Interviewer: The target is the plasmid stabilization system protein ParE from Flavobacteriales: MEIRWSNFALQDLEQIEDYIGNRFTYKEYQKFIEILNRKIELIVDRKVIFQKLEQSSDYNKLLITEQTTLIYKLETKYLKILRLYNNYQNEDKKFVIDDL

The starting binder is a nanobody: EVQLVESGGGVVQPGGSLRLSCAASGFPISKGMMYWYRQAAGIERELIASITSSGNTNYVDSVKGRFTISRDNSENTMYLQMNSLRAEDTGLYYCARDGILLYGGSYIRLENGLYWGQGTLVTVSS

The predicted pose of the binder on its target:
């Protein structure tokens, strides 16, 4: 299974990295990466319920931490990582998903 | 294939300078956190410096003001400039990266924790 990251997802990760790195020790960033890796593994192994982002969406969501939700799409040959968005922001704004 | 290769270690007198390099392949060094660690004999590896994807840097107090972490994204290489070297800086220096590798939409999961180079030896002695 190959894992593909959108440009927006990479930018989201950089923002999380800067936020954690500026406010927490590097250990907190390593902990976030470990949780993210584990959740991605559960998706790849089909050990999670594939919850849709919204009623008619082609995309799925999975909670990573209290603050962060992964937006993804699982295809036959690869997993698309599309966004890592902040659960406490953007309540009044739409976010863009760039499907690979 | 993912590789981290350190170089630039050697023997130097107290007060001297060295520049270490960490050449990366298989992933872009600009994506994700990169680290420098060092290990003196009989001691666990200690983090000494880090750089984020955006270029924010952090240092432990013992090297702050003397060491500078940097990178060259076009050469896919991270550096550690070490000035005003002291005997207690002697040790094996490692570059490291978190276990997620992000390149061109690809992910290569490594072992939990950090992915390490093989290290380069720095000896500070008269």
């Amino acid at each position: 299974m190959e894992i593909r990251w959108s440009n927006f997802a990479l930018q989201d990760l950089e923002q999380i990295e800067d936020y954690i790195g500026n406010r927490f020790t590097y250990k907190e960033y390593q902990k976030f990466i470990e949780i993210l890796n584990r959740k991605i593994e559960l998706i790849v192994d089909r050990k999670v319920i594939f919850q849709k982002l919204e009623q008619s969406s082609d995309y799925n969501k999975l909670l990573i931490t209290e603050q962060t939700t992964l937006i993804y799409k699982l295809e036959t040959k690869y997993l698309k990582i599309l966004r890592l968005y902040n659960n406490y922001q953007n309540e009044d704004k739409k976010f863009v998903i760039d499907d690979l | 294939e993912v590789q981290l290769v350190e170089s630039g270690g050697g023997v130097v007198q107290p007060g001297g300078s060295l520049r270490l390099s960490c050449a990366a392949s298989g992933f872009p060094i600009s994506k994700g956190m990169m680290y420098w660690y060092r290990q003196a004999a009989g001691i666990e590896r200690e983090l000494i410096a880090s750089i984020t994807s955006s270029g924010n840097t952090n240092y432990v107090d013992s090297v702050k003001g003397r060491f500078t972490i940097s990178r060259d994204n076009s050469e896919n290489t991270m550096y550690l400039q070490m000035n005003s070297l002291r005997a207690e800086d002697t040790g094996l220096y490692y570059c490291a990266r978190d276990g997620i590798l992000l390149y061109g939409g690809s992910y290569i999961r490594l072992e939990n924790g950090l992915y390490w180079g093989q290290g380069t030896l720095v000896t500070v002695s008269s």

Where do they meet?

Designer: Mostly along the target's helices. The binder's CDR1 and CDR2 loops face the target's acidic Glu14, Glu17 and Asp18, while binder Tyr35 and Leu47 rest against target Tyr26. CDR3 covers a hydrophobic patch on the target: Ile3, Leu10, Ile33 and Leu36. Numbering runs sequentially along each chain, without an antibody scheme. The complexes are models, and every binding outcome is predicted from them rather than measured.

Interviewer: What does changing the binder's isoleucine 100 to serine do?

Designer: Ile100, in CDR3, lies against target Ile33 and Leu36. Predicted binding is about the same, so the starting sequence remains the working design. Ser100 only grazes target Tyr29, and binder Asp98 leaves target Ile33. The contacts don't explain why these losses are tolerated.

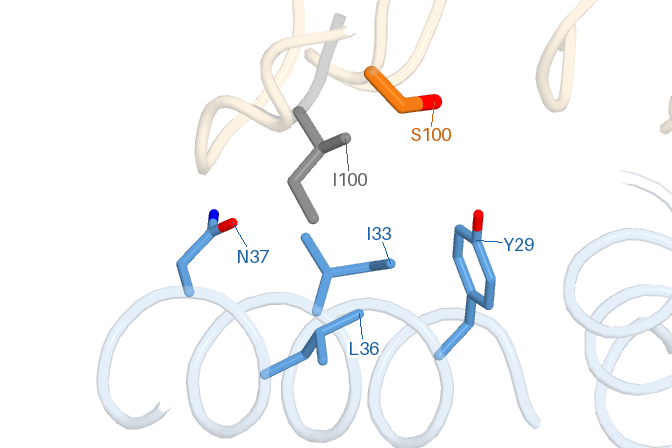
Isoleucine 100 to serine, with the old side chain gray, the new one orange, and target Tyr29, Ile33, Leu36 and Asn37 blue. Here and below, any dashes link polar atoms that lie close in one sampled model; the text goes by what most predictions agree on, which may be fewer bonds.

Interviewer: And aspartate 98 to valine?

Designer: This CDR3 aspartate touches target Ile33. The variant is predicted to bind about as tightly and is not kept. Val98 retains that contact in a shifted pose. Binder Tyr37 and Leu110 gain packing while Ile100 and Leu102 lose some, so the changes may cancel.

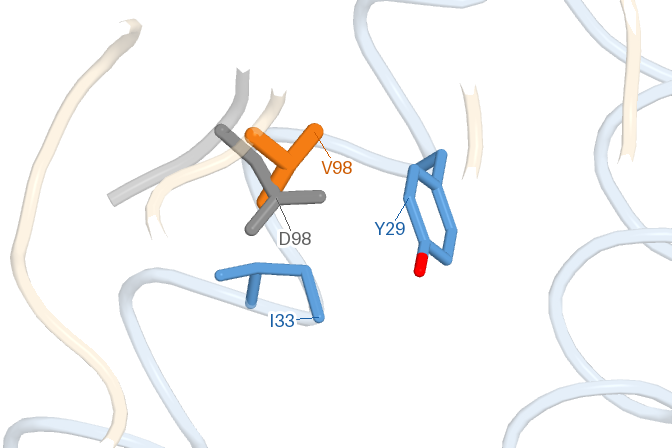
Aspartate 98 to valine, beside target Tyr29 and Ile33.

Interviewer: What about glycine 32 to arginine, serine 53 to arginine and glycine 105 to tyrosine together?

Designer: Gly32 in CDR1 skims target Glu17 and Tyr29, and Gly105 in CDR3 skims target Ile3. Ser53 in CDR2 touches target Glu14 and hydrogen-bonds to Glu17. The combination is predicted to bind more weakly and is dropped. No reliable pose emerges. Three bulky side chains may crowd the interface, but none can be singled out.

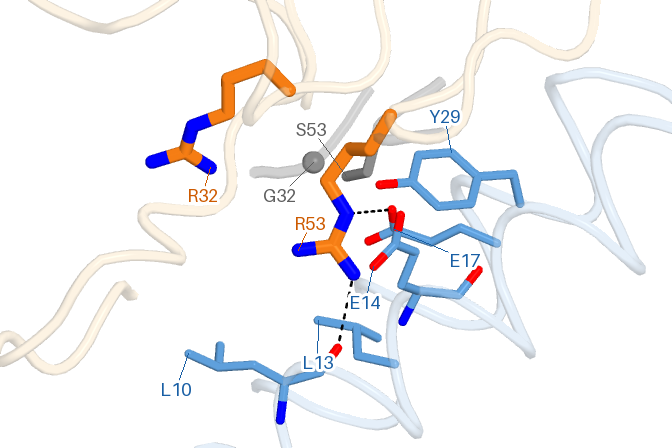
Serine 53 to arginine and glycine 32 to arginine, near target Glu14, Glu17 and Tyr29.

Interviewer: How does tyrosine 107 to histidine fare?

Designer: Tyr107, in CDR3, rests on target Ile3. Predicted binding hardly changes, and tyrosine stays. The pose moves, leaving His107 without a stable partner. Binder Leu102 loses target Leu10, while binder Asp98 gains target Tyr29, perhaps in compensation.

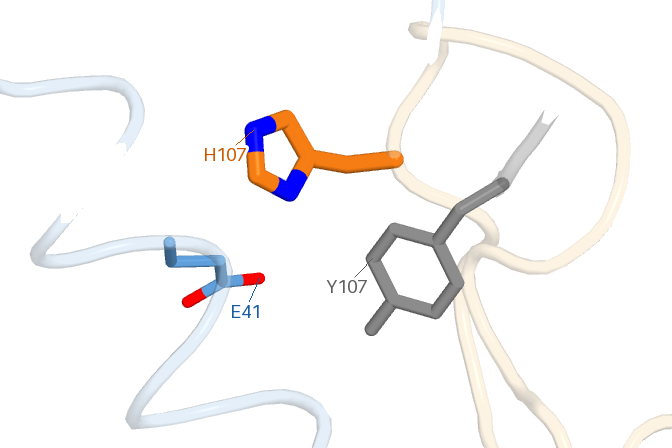
Tyrosine 107 to histidine near target Glu41, with the old binder overlaid on the new pose.

Interviewer: And isoleucine 100 to aspartate?

Designer: This again replaces the side chain touching target Ile33 and Leu36. The variant is predicted to bind more weakly and is set aside. Its pose is uncertain. Since serine is tolerated here, the likely problem is the cost of burying a charge against hydrophobic residues.

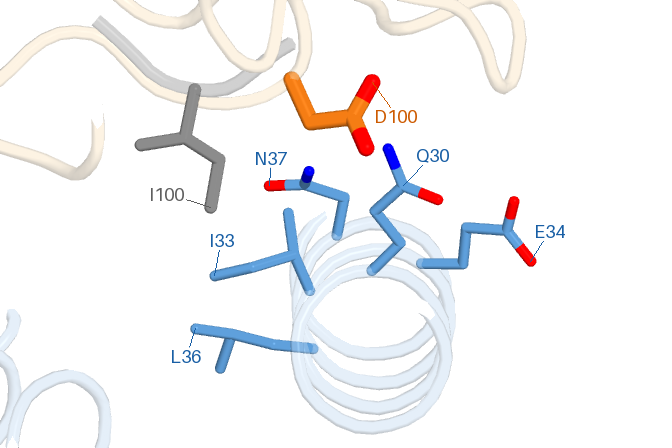
Isoleucine 100 to aspartate, near target Ile33, Glu34 and Leu36.

Interviewer: The next step combines glycine 32 to arginine, methionine 33 to aspartate and serine 54 to tyrosine. What happens?

Designer: Gly32 brushes target Glu17 and Tyr29. Its neighbor Met33 packs against both, with a backbone hydrogen bond to Glu17, and Ser54 in CDR2 hydrogen-bonds to target Asp18. Weaker binding is predicted, so the working design stands. There is no dependable pose. Aspartate could be repelled by the acidic helix, though either bulky replacement could also contribute.

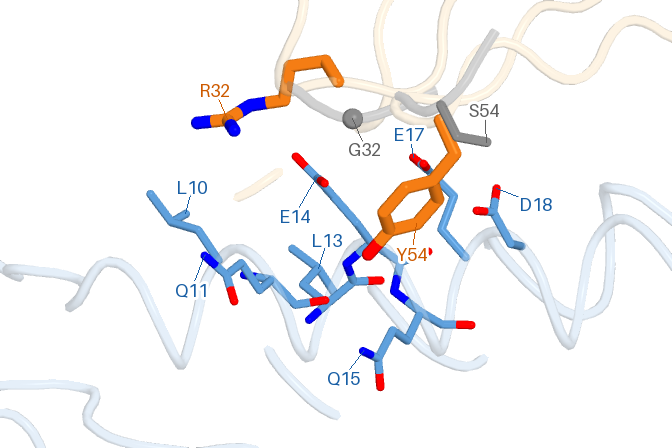
Serine 54 to tyrosine and glycine 32 to arginine, overlaid on the earlier pose near target Glu14, Glu17 and Asp18.

Interviewer: What about glycine 32 to lysine alone?

Designer: Gly32 makes only those glancing contacts with target Glu17 and Tyr29. With lysine, the nanobody is predicted to bind more weakly, so glycine stays. The variant cannot be placed confidently. Although a positive charge would seem to suit this acidic surface, the position may need glycine's small size or backbone freedom.

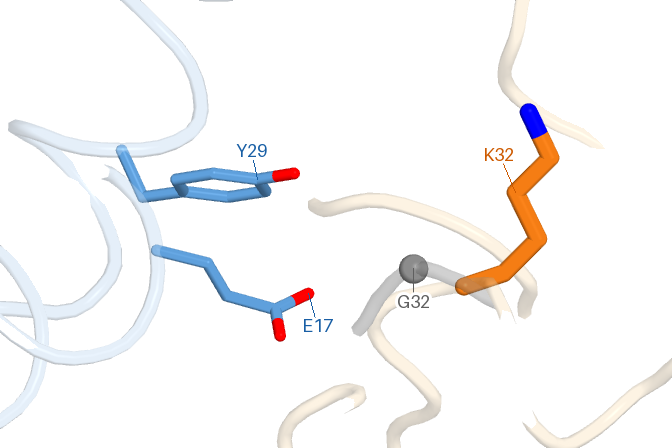
Glycine 32 to lysine, overlaid on the earlier pose beside target Glu17 and Tyr29.

Interviewer: And threonine 52 to tyrosine, isoleucine 100 to leucine and serine 106 to phenylalanine?

Designer: Thr52, in CDR2, touches target Glu17 and hydrogen-bonds to Asp18. In CDR3, Ile100 meets target Ile33 and Leu36, and Ser106 grazes the target strand from Ile3 to Trp5. This variant is predicted to bind more weakly and is discarded. Its pose is unresolved. The two new rings may not fit, but their effects aren't separated from leucine's.

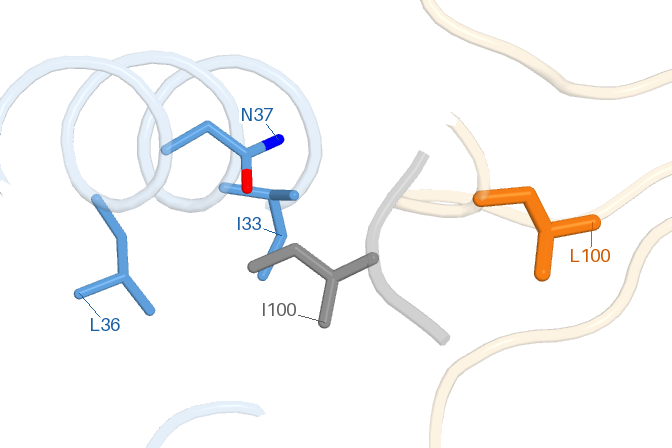
Isoleucine 100 to leucine, overlaid on the earlier pose near target Ile33, Leu36 and Asn37.

Interviewer: What does serine 54 to arginine do?

Designer: Ser54 hydrogen-bonds to target Asp18. Predicted binding stays level, and serine remains. Arg54 forms salt bridges with target Glu14 and Asp18, and binder Ser50 and Asn58 gain hydrogen bonds to target Tyr26, while binder Leu102 loses target Leu10. Salt bridges often barely repay the cost of displacing water, which may apply here.

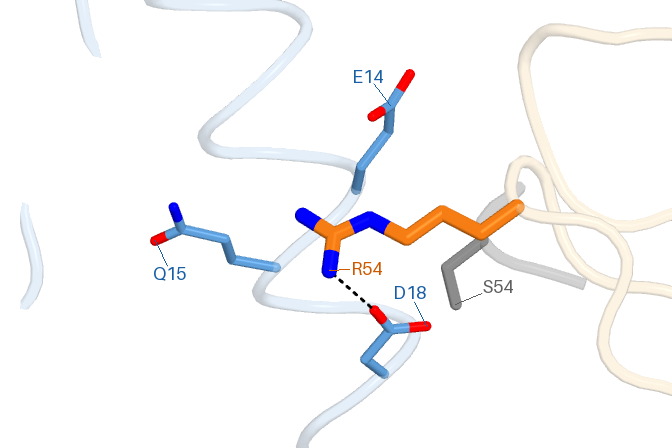
Serine 54 to arginine, with target Glu14, Gln15 and Asp18.

Interviewer: How about serine 50 to threonine, isoleucine 100 to leucine and glycine 104 to serine?

Designer: Ser50 in CDR2 and Gly104 in CDR3 have no consistent target contact, while Ile100 sits against target Ile33 and Leu36. The combination is predicted to bind more tightly and becomes the working design. In a shifted pose, Thr50 packs against and hydrogen-bonds to target Tyr26, Leu100 touches target Trp5 and Ile33, and Ser104 stays unengaged. Binder Asn56 and Asn58 gain target Asp18 and Gly21 respectively, though binder Lys31 loses its salt bridge to target Glu14. Better packing on the two aromatic rings is a plausible reason, but this step isolates no replacement.

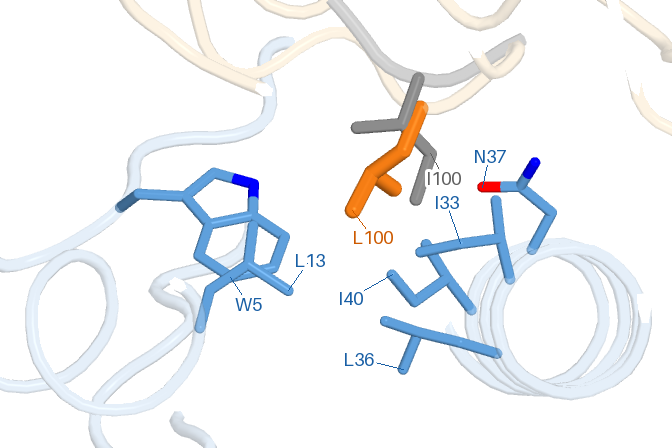
Isoleucine 100 to leucine, among target Trp5, Leu13, Ile33 and Leu36.

Interviewer: From there, what does tyrosine 35 to asparagine do?

Designer: Tyr35, in CDR1, leans on target Tyr26. The variant is predicted to bind far more weakly, so tyrosine stays. No trustworthy pose results. A short polar amide probably cannot replace the ring's broad packing surface.

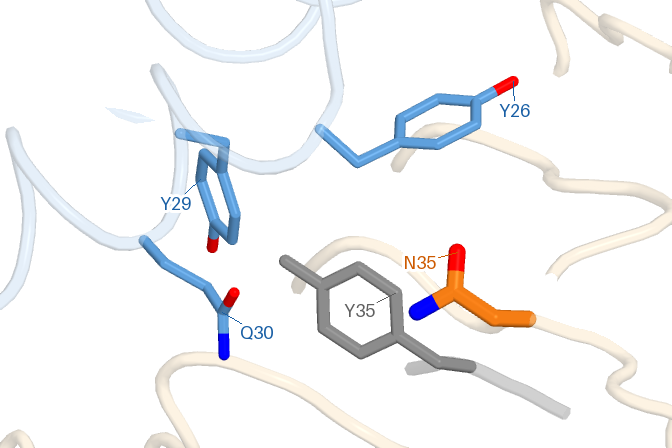
Tyrosine 35 to asparagine, beside target Tyr26, Tyr29 and Gln30.

Interviewer: And tyrosine 35 to phenylalanine, with asparagine 58 to serine and arginine 109 to lysine?

Designer: Tyr35 meets target Tyr26, Asn58 in CDR2 touches target Gly21 and Phe24, and Arg109 in CDR3 has no regular partner. Together the replacements are predicted to weaken binding, and none is kept. Phe35 now meets target Tyr29, Ser58 meets target Tyr26, and Lys109 stays free. The rearranged packing may fit less well, though the missing hydroxyl can't be blamed alone.

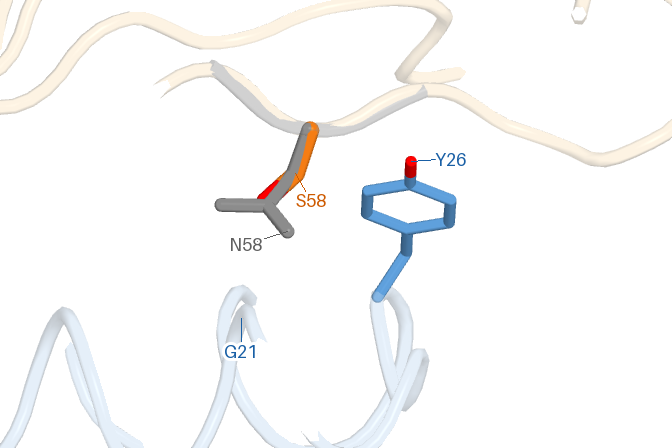
Asparagine 58 to serine near target Gly21 and Tyr26, with the old binder overlaid on the new pose.

Interviewer: What about threonine 52 to asparagine?

Designer: Thr52 rests on target Glu17 and hydrogen-bonds to Asp18. The nanobody is predicted to bind far more weakly, so threonine remains. Asn52 keeps both contacts, and binder Met33 gains a backbone hydrogen bond to target Glu17. However, binder Met33 and Thr50 both lose target Tyr26. Threonine's compact, branched shape may help position those neighbors.

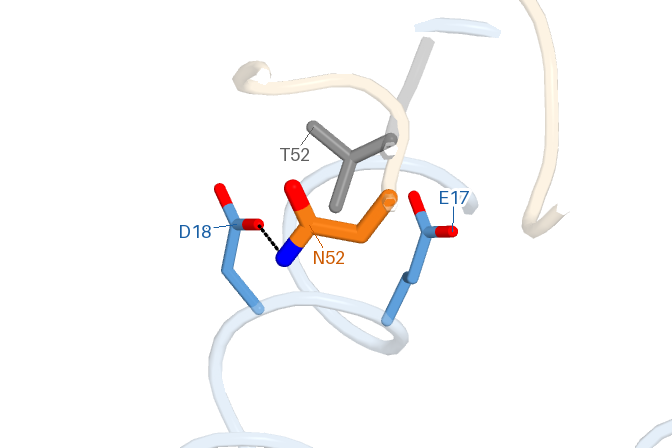
Threonine 52 to asparagine, with target Glu17 and Asp18.

Interviewer: What follows from glycine 32 to asparagine, threonine 50 to asparagine and leucine 101 to valine?

Designer: Gly32 grazes target Glu17, Thr50 holds target Tyr26, and Leu101 in CDR3 brushes target Trp5. Far weaker binding is predicted, and the set is dropped. The pose shifts, with Asn50 hydrogen-bonding to the backbone of target Gly21 and neither Asn32 nor Val101 finding a lasting contact. The binder gains packing on target Phe24 and Asp18 but loses some on Tyr26, Ile33 and Trp5, probably a poor trade.

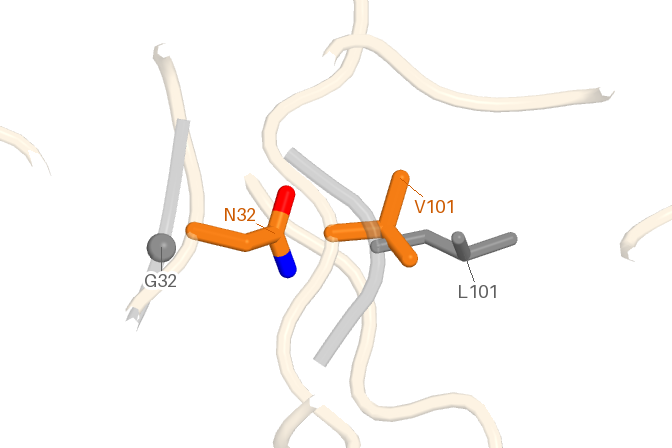
Leucine 101 to valine and glycine 32 to asparagine, with the old binder overlaid on the new pose.

Interviewer: And leucine 102 to glutamate, glycine 105 to arginine and leucine 114 to valine?

Designer: All are in CDR3. Leu102 touches target Trp5, Gly105 skims target Ile3, and Leu114 meets target Gln30. The variant is predicted to bind about equally well and isn't adopted. Glu102 and Arg105 lack stable contacts, while Val114 keeps target Gln30. Binder Leu100 gains target Leu13, possibly offsetting the loss.

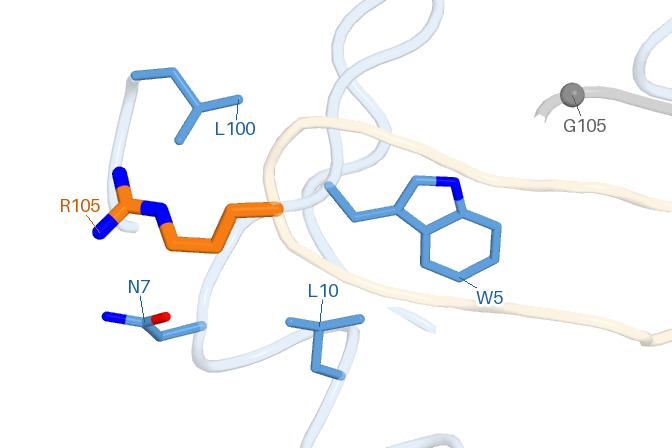
Glycine 105 to arginine near target Trp5, Asn7 and Leu10, with the old binder overlaid on the new pose.

Interviewer: How does asparagine 112 to proline fare?

Designer: Asn112, in CDR3, only just reaches target Gln30. With proline, the nanobody is predicted to bind more tightly, and this becomes the working design. Pro112 packs against target Glu34. Its ring restricts the backbone, so it may also steady the loop.

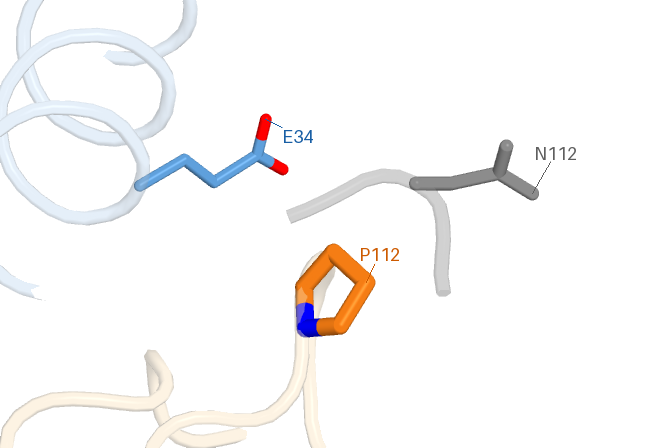
Asparagine 112 to proline beside target Glu34, with the old binder overlaid on the new pose.

Interviewer: What about returning threonine 50 to serine?

Designer: Thr50 packs against and hydrogen-bonds to target Tyr26. The reversion is predicted to bind more weakly, so threonine stays. Ser50 preserves both interactions, but binder Gly113 loses a backbone hydrogen bond to target Glu34. This isolates a benefit from threonine's extra methyl group, perhaps through how the whole binder sits.

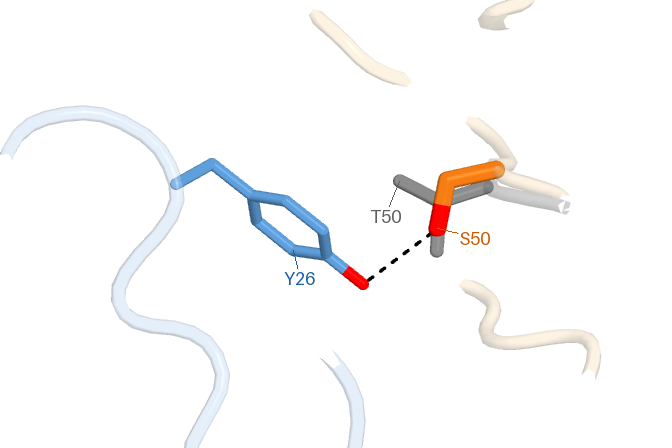
Threonine 50 to serine, beside target Tyr26.

Interviewer: And isoleucine 108 to lysine?

Designer: Ile108, in CDR3, has no persistent target contact. The variant is predicted to bind more tightly and is carried forward. Lys108 has no steady partner either, but neighboring Tyr107 gains packing on target Met1 and Ile40. The effect looks indirect: lysine may favor facing water, helping the loop settle.

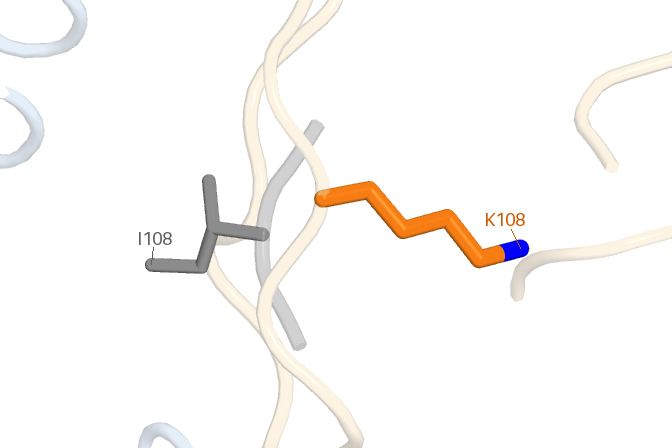
Isoleucine 108 to lysine, with the old binder overlaid on the new pose.

Interviewer: Which design comes out best overall?

Designer: The one carrying Thr50, Leu100, Ser104, Lys108 and Pro112. It is predicted to bind far more tightly than the start, with a confidently modeled interface. Its sequence is: EVQLVESGGGVVQPGGSLRLSCAASGFPISKGMMYWYRQAAGIERELIATITSSGNTNYVDSVKGRFTISRDNSENTMYLQMNSLRAEDTGLYYCARDGLLLYSGSYKRLEPGLYWGQGTLVTVSS

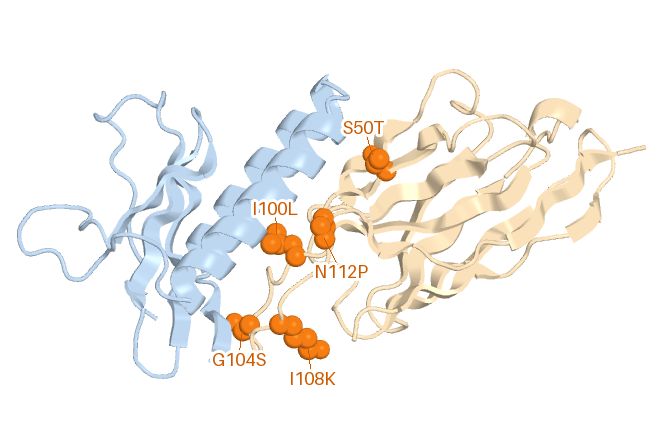
The final complex, with the target pale blue, the binder pale orange and the side chains that differ from the start as orange spheres.

Interviewer: What does this target want from a binder?

Designer: The predictions favor close packing around target Tyr26, supplied by binder Met33, Tyr35, Leu47 and Thr50. Tyrosine is strongly preferred to asparagine at 35, and threonine is preferred to serine at 50. Against target Glu17 and Asp18, they favor compact hydrogen-bonding residues in CDR2, especially Thr52, alongside Ser53, Ser54 and Asn56.

In the favored CDR3, Leu100 covers target Ile33 and Leu36, Leu102 covers target Trp5 and Leu13, and Tyr107 reaches target Met1, Ile3 and Ile40. The loop's backbone hydrogen-bonds along the target's N-terminal segment, and binder Arg109 pairs with target Glu41 and Asp45. Some of this packing tolerates replacement in earlier designs, while proline at 112 and lysine at 108 each improve predicted binding.

The predictions disfavor aspartate at binder position 100, asparagine at 52 and every tested variant that replaces Gly32. Extra salt bridges from position 54 bring no predicted gain, so opposite charge alone appears insufficient on this acidic surface.